# Reading an antibody interface on a HicB-like antitoxin

The antibody in this study covered a mixed surface on a HicB-like antitoxin domain from Pseudomonadota: one face of a helix, with an acidic stretch at its far end, together with a neighboring strand and loops. Mutations were tried on the antibody's variable domains in successive rounds, each on the best design so far, called the template. All structures and effects on binding were computed, and none has been tested by experiment.

Target sequence: MFYPIVIHQEGDSAYGVTVPDLPGCFSAGDSLNKALINAKKAIKLHIESLLEDGESIPEGCELSRYTDDPKYSDGLWHIVEV

Starting antibody: VH: QVQLQQSDAELVKPGASVKISCKASGYTFTDDVMHWAKQKPEQGLEWIGYINPSNGKIKYNEKFKGKATLTADKSSSTAYMQLNSLTSEDSAVYFCKRGLYGHWGQGTTLTVSS VL: DIQMTQSPASLSVSVGETVTITCRASENIKERLAWYQQKQGKSPQLLVYAADIRADGVPSRFSGSGSGTQYSLKINSLQSEDFGSYYCQHLGRSNPTFGGGTRLEIK

Computed backbone of the complex, before any changes:
Amino acid sequence: MFYPIVIHQEGDSAYGVTVPDLPGCFSAGDSLNKALINAKKAIKLHIESLLEDGESIPEGCELSRYTDDPKYSDGLWHIVEV
Amino acid sequence: QVQLQQSDAELVKPGASVKISCKASGYTFTDDVMHWAKQKPEQGLEWIGYINPSNGKIKYNEKFKGKATLTADKSSSTAYMQLNSLTSEDSAVYFCKRGLYGHWGQGTTLTVSS
Amino acid sequence: DIQMTQSPASLSVSVGETVTITCRASENIKERLAWYQQKQGKSPQLLVYAADIRADGVPSRFSGSGSGTQYSLKINSLQSEDFGSYYCQHLGRSNPTFGGGTRLEIK
Repeated sequence: MFYPIVIHQEGDSAYGVTVPDLPGCFSAGDSLNKALINAKKAIKLHIESLLEDGESIPEGCELSRYTDDPKYSDGLWHIVEV
Repeated sequence: QVQLQQSDAELVKPGASVKISCKASGYTFTDDVMHWAKQKPEQGLEWIGYINPSNGKIKYNEKFKGKATLTADKSSSTAYMQLNSLTSEDSAVYFCKRGLYGHWGQGTTLTVSS
Repeated sequence: DIQMTQSPASLSVSVGETVTITCRASENIKERLAWYQQKQGKSPQLLVYAADIRADGVPSRFSGSGSGTQYSLKINSLQSEDFGSYYCQHLGRSNPTFGGGTRLEIK
């Protein structure tokens, strides 16, 4: 499964990660590579939690759905496979 | 910014009921479950249950079944917890919390006095 | 239910010291664990989730580790603002449980 993620950083802080298709799923890392690795783990944990509750798992949308959304402006986009 | 604003402190008599509110802002209320927790001095944190505002699904800690009733109002983005048949053991701070590890409300102090 | 056993219950330490707090689960929780800091009169605040992922804005002196049934929170070079209570939580949606807490005090 693939999910777009948006990475942001304020100043010299850690990298924050939002997963638009999985509301309530967040990640962070001290480097870009760590933020990406941590995002995979956070997404897996979120999906396992949904399955535990018998909930449907949202599919990842195409990145183009989000790139013009002002809510995610100033972010760096990646696609993560889980 | 995500904010969970809880109702004010309550002072109530034994045997009464109380309804604590938790108004959500900064995210779409129906996108995540709302958890509730109890904290007594010196006893730490206890999970009470959650409600899923999107479909009304509720799960309770067995210890709190019959004590707590969880509801949600999508139109006001507000979750509620009613506590029934209050005793001094119910005196505590109660928190709402978004999702598994999300933001916490500021807490609502309940004092049940004889 | 999954039981979370947290130790120590309290700890008296000085600024600049390194502290390790542990949390043992009654069964394998597959790194589904969070750590929270709670200062007197305040709400808990997330430090770490998924056992080792530091939350955004949390100083790098905090680190989580562990797998299976054994988990730890390490605080390097304690600062005066780090004193307070710490809790672990199992991240099960239908069965989340908290550890008993650790009160971290100034020596």

Numbering runs sequentially along each chain, and antibody residues are labeled heavy or light.

## Round 1: Heavy R98N

Heavy R98, in CDR-H3, packed against target F26 and was changed to asparagine. Set against the template, the variant was predicted to bind more weakly.

The new side chain held no steady contact. Elsewhere, heavy Y50 lost its hydrogen bond to target D53, while heavy D32, light R93 and light S94 gained contacts. Asparagine was probably too short to lie against the aromatic ring as arginine had.

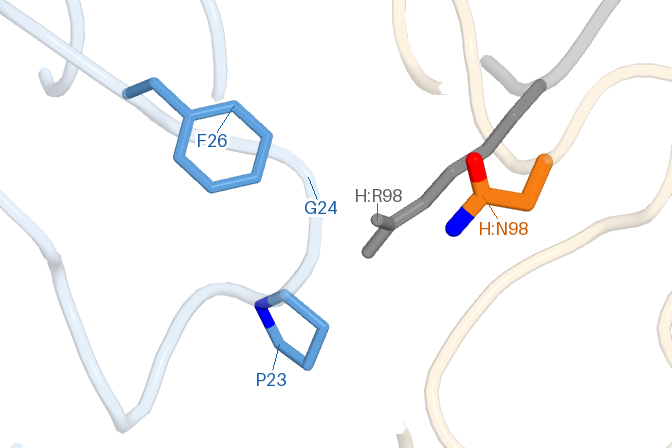
Heavy R98N near target P23, G24 and F26, with the old side chain gray, the new one orange and target residues blue. In every panel, a dashed line is a polar contact in that particular model; the discussion ignores those that don't recur across predictions.

## Round 2: Heavy Y101L

Heavy Y101, also in CDR-H3, only grazed target G24, C25, F26 and L45. With leucine in its place, predicted binding suffered.

Leucine made no lasting contact. Although it is hydrophobic, it lacks tyrosine's reach and hydroxyl group, either of which may have mattered here.

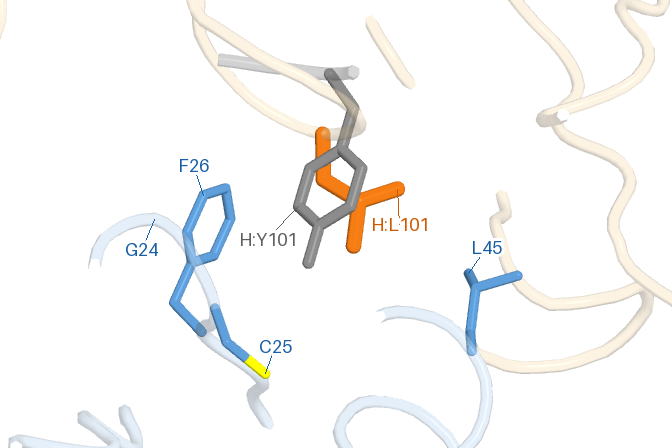
Heavy Y101L beside target G24, C25, F26 and L45.

## Round 3: Light S94G

Light S94, in CDR-L3, brushed target D53 before becoming glycine. The predicted effect on binding was a loss.

Glycine had no steady partner, and both heavy Y50 and light R93 let go of target D53. New links from heavy Y50 to target E55 and from light R32 to target E48 did not make up the difference. A more flexible loop may have loosened the network around target D53.

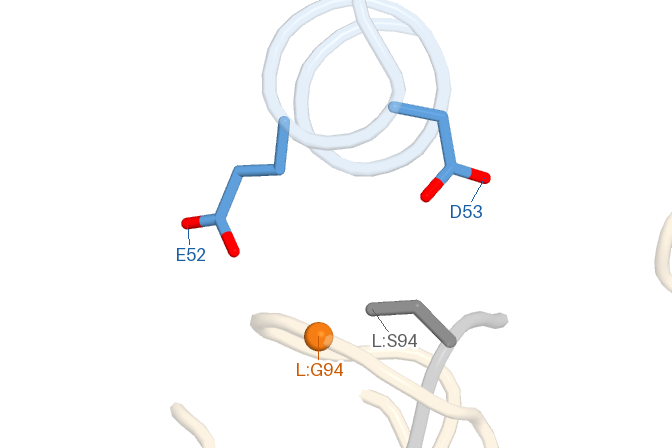
Light S94G near target E52 and D53.

## Round 4: Heavy D32S and light S94G

Heavy D32, in CDR-H1, lay in slight contact with target P23 and G24, as light S94 did with target D53. Mutating them together to serine and glycine gave a large loss in predicted affinity.

The antibody could no longer be placed reliably on the target. The drop exceeded that of light S94G alone, which cast suspicion on heavy D32S or on the combination.

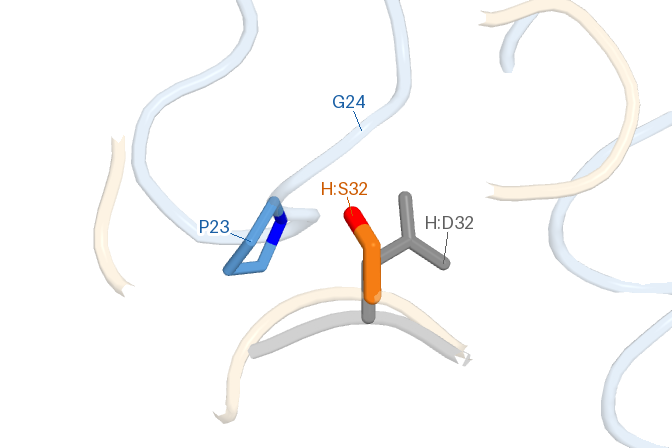
Heavy D32S near target P23 and G24, with the variant laid onto the earlier design's pose.

## Round 5: Light E31Y

Light E31, in CDR-L1, packed on target K41 and formed a salt bridge with it. Compared with the template, the tyrosine variant was predicted to bind far more weakly.

No dependable arrangement of the complex emerged. Tyrosine removed the negative charge facing the lysine and added a bulky ring, and either could have been responsible.

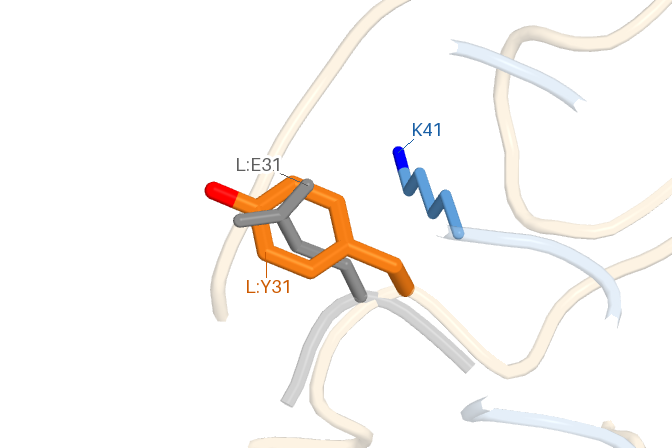
Light E31Y beside target K41.

## Round 6: Light D56R and light G92R

Light D56, in CDR-L2, skimmed target A14, G16 and A28, while light G92, in CDR-L3, just reached target E52. When both became arginine, predicted binding improved, and this variant became the template.

Light R56 packed on target E10 and formed a salt bridge with it, and light R92 formed another with target E52. Long, positive side chains apparently turned two marginal positions into partners for the target's acids. Neither mutation was tried alone, so the credit belonged to the pair.

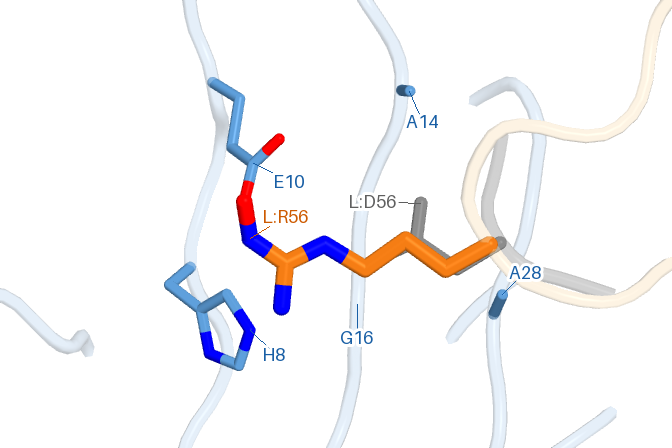
Light D56R among target H8, E10, A14, G16 and A28.

## Round 7: Light D52A

Light D52, in CDR-L2, supplied a second salt bridge to target K41. For its replacement by alanine, the computed verdict was a loss of binding.

Alanine made no steady contact. The lysine seemed to be best served by two acidic partners, light E31 and light D52.

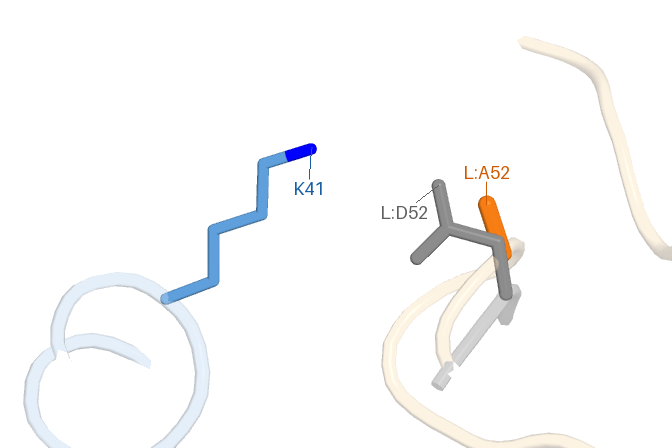
Light D52A beside target K41.

## Round 8: Heavy D32S

Heavy D32, with its faint contact to target P23 and G24, was now changed to serine on its own. Predicted affinity fell sharply.

Again the model found no reliable placement, so this mutation was damaging even without light S94G. Such slight contacts did not explain the result, though the aspartate may have supported the shape of its loop.

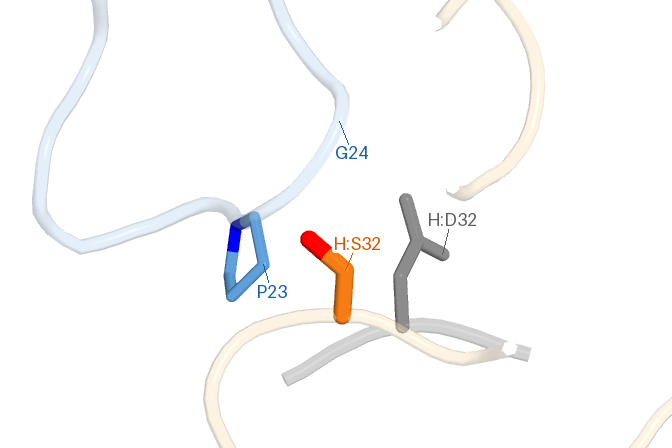
Heavy D32S near target P23 and G24.

## Round 9: Heavy D31F

Heavy D31, in CDR-H1, packed against target P23. The variant carrying phenylalanine there was expected to bind much more weakly than the template.

Its position on the target was uncertain. Aromatic rings often stack well on proline, but this site may have lacked the room or depended on aspartate's charge.

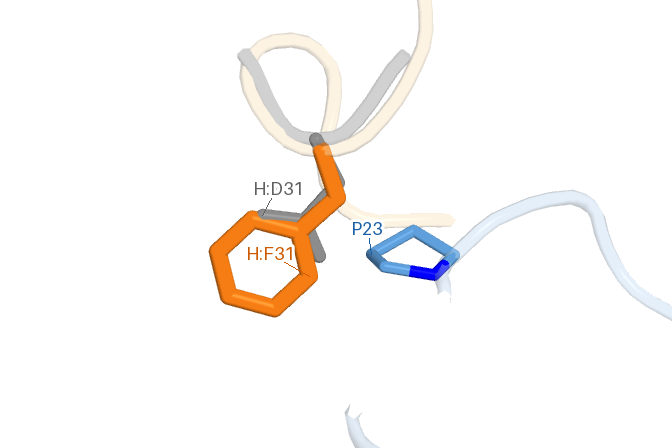
Heavy D31F near target P23, with the variant laid onto the earlier design's pose.

## Round 10: Light R32Q

Light R32, in CDR-L1, both packed on target L45 and formed a salt bridge with target E52. On changing it to glutamine, modeled binding suffered.

Glutamine kept the packing but could not form the salt bridge, which suggested that the positive charge mattered.

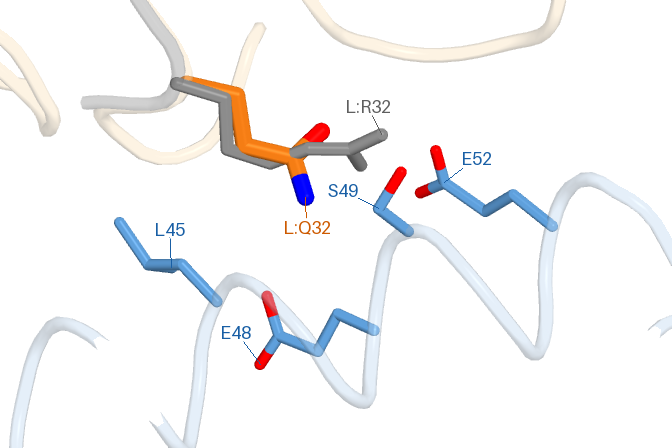
Light R32Q facing target L45, E48, S49 and E52.

## Round 11: Heavy D31T and light D52E

Heavy D31, resting on target P23, became threonine, and light D52, paired with target K41, became glutamate. The prediction for the two together was a loss of binding.

Both contacts survived, and heavy N52 even gained a hydrogen bond to target E55. The contacts therefore did not account for the decline, and neither mutation could be singled out.

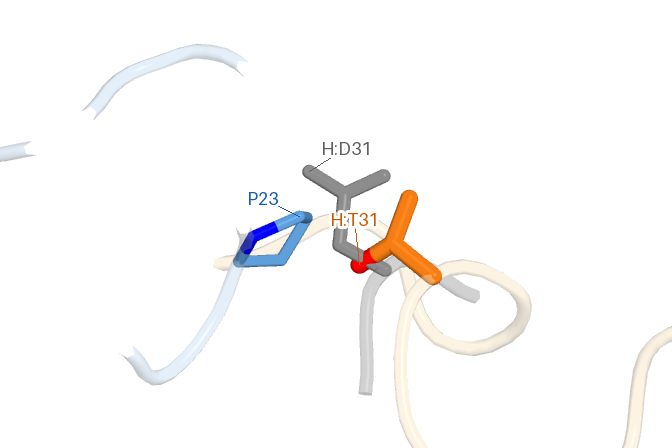
Heavy D31T beside target P23.

## Round 12: Heavy D31F and heavy Y101R

Heavy D31 packed on target P23, and in this template heavy Y101 hydrogen-bonded to the backbone of target F26. Substituting phenylalanine and arginine, respectively, led to a steep drop in predicted affinity.

The complex had no trustworthy pose. Heavy D31F had done the same alone, so the round said little about heavy Y101R except that it offered no rescue.

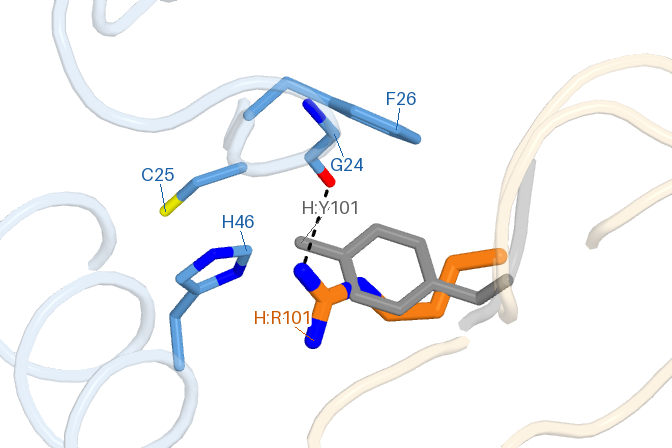
Heavy Y101R near target G24, C25, F26 and H46.

## Round 13: Light Y49F

Light Y49, a framework residue, packed on target F26 and S27 and hydrogen-bonded to their backbone. The phenylalanine variant was predicted to bind more tightly than the template and replaced it.

The ring kept its packing on both residues, while the hydrogen bonds disappeared with the hydroxyl. Burying a polar group means stripping away its water, and those bonds may not have repaid that cost.

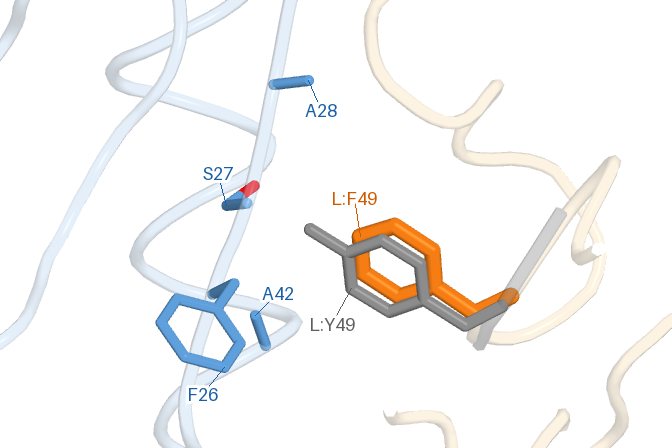
Light Y49F against target F26, S27, A28 and A42.

## Round 14: Light R32L

Light R32, still packed on target L45 and paired with target E52, was changed to leucine. Predicted binding suffered badly.

Leucine preserved the packing but lost the salt bridge. It fared worse than glutamine had on the previous template, perhaps because a wholly nonpolar side chain sat poorly beside the helix's polar and acidic residues.

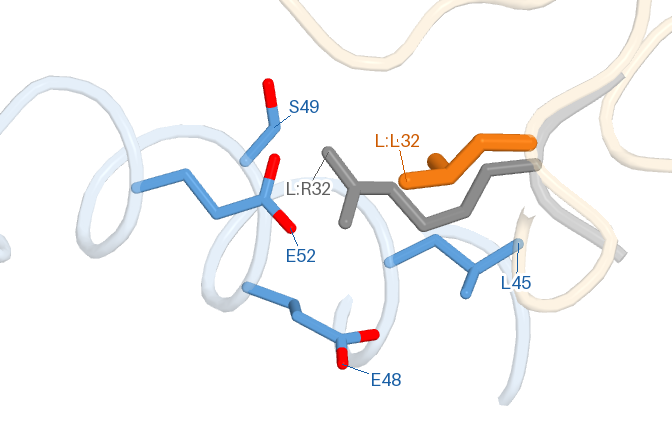
Light R32L facing target L45, E48, S49 and E52.

## Round 15: Light R32Q

Glutamine was tried again in place of light R32 and its contacts with target L45 and E52, this time alongside light Y49F. The computed result was a loss of binding, milder than with leucine.

Glutamine now hydrogen-bonded to the backbone of target L45. Every substitution at this position had given up the salt bridge, and a neutral polar group appeared to be only a partial substitute.

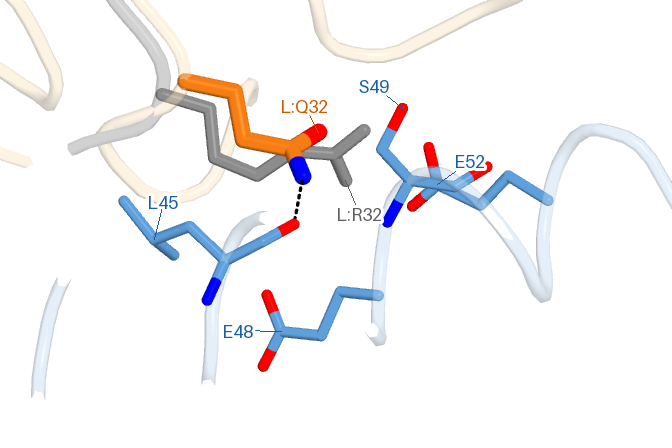
Light R32Q near target L45, E48, S49 and E52.

## Round 16: Light R93L

Light R93, in CDR-L3, packed on target S49, L50 and D53, though it no longer formed the salt bridge to target D53 seen at the start. Changing it to leucine brought a gain in predicted affinity, and the mutation was kept.

Leucine packed on the same three residues, and heavy N52 gained a hydrogen bond to target E55. That bond had also appeared in round 11 without an overall benefit. More likely, an arginine used only for packing was well replaced by a hydrophobic side chain next to target L50.

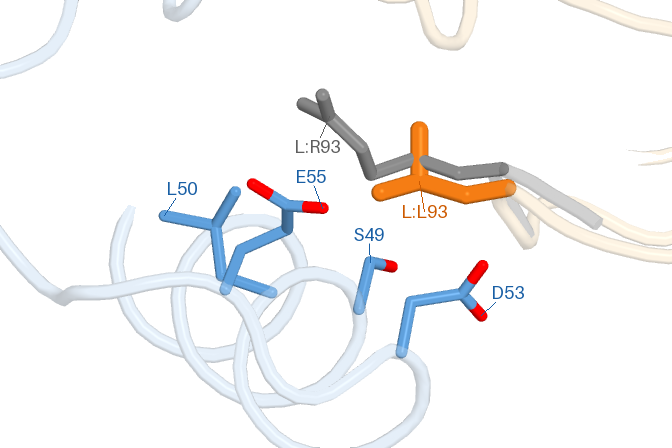
Light R93L near target S49, L50, D53 and E55.

## The final design

The best design carried four mutations, all in the light chain: Y49F, D56R, G92R and R93L. It was predicted to bind far better than the starting antibody, with a confidently modeled interface.

Final antibody: VH: QVQLQQSDAELVKPGASVKISCKASGYTFTDDVMHWAKQKPEQGLEWIGYINPSNGKIKYNEKFKGKATLTADKSSSTAYMQLNSLTSEDSAVYFCKRGLYGHWGQGTTLTVSS VL: DIQMTQSPASLSVSVGETVTITCRASENIKERLAWYQQKQGKSPQLLVFAADIRARGVPSRFSGSGSGTQYSLKINSLQSEDFGSYYCQHLRLSNPTFGGGTRLEIK

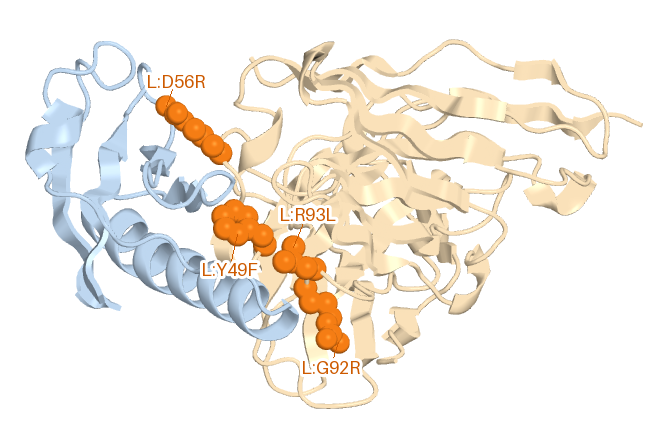
The whole final complex, with the target pale blue, the antibody pale orange and the side chains that differ from the start shown as orange spheres.

## What this target wants

The predictions favored charges matched to specific partners. Target K41 was best met by acids at light 31 and 52. Target E52 called for arginine at light 32, and the paired arginines at light 56 and 92 added salt bridges to target E10 and E52.

Where the job was packing, the models preferred phenylalanine at light 49, against target F26 and S27, and leucine at light 93, against target L50 and its neighbors. They also favored keeping the long heavy R98 and aromatic heavy Y101 near target F26, and light S94 beside target D53.

The changes to avoid, by these predictions, were removing charges that formed salt bridges, putting glycine at light 94, and disturbing heavy D31 or D32 near target P23. Phenylalanine at heavy 31 and serine at heavy 32 were each enough to unsettle the modeled complex, however modest the original contacts looked.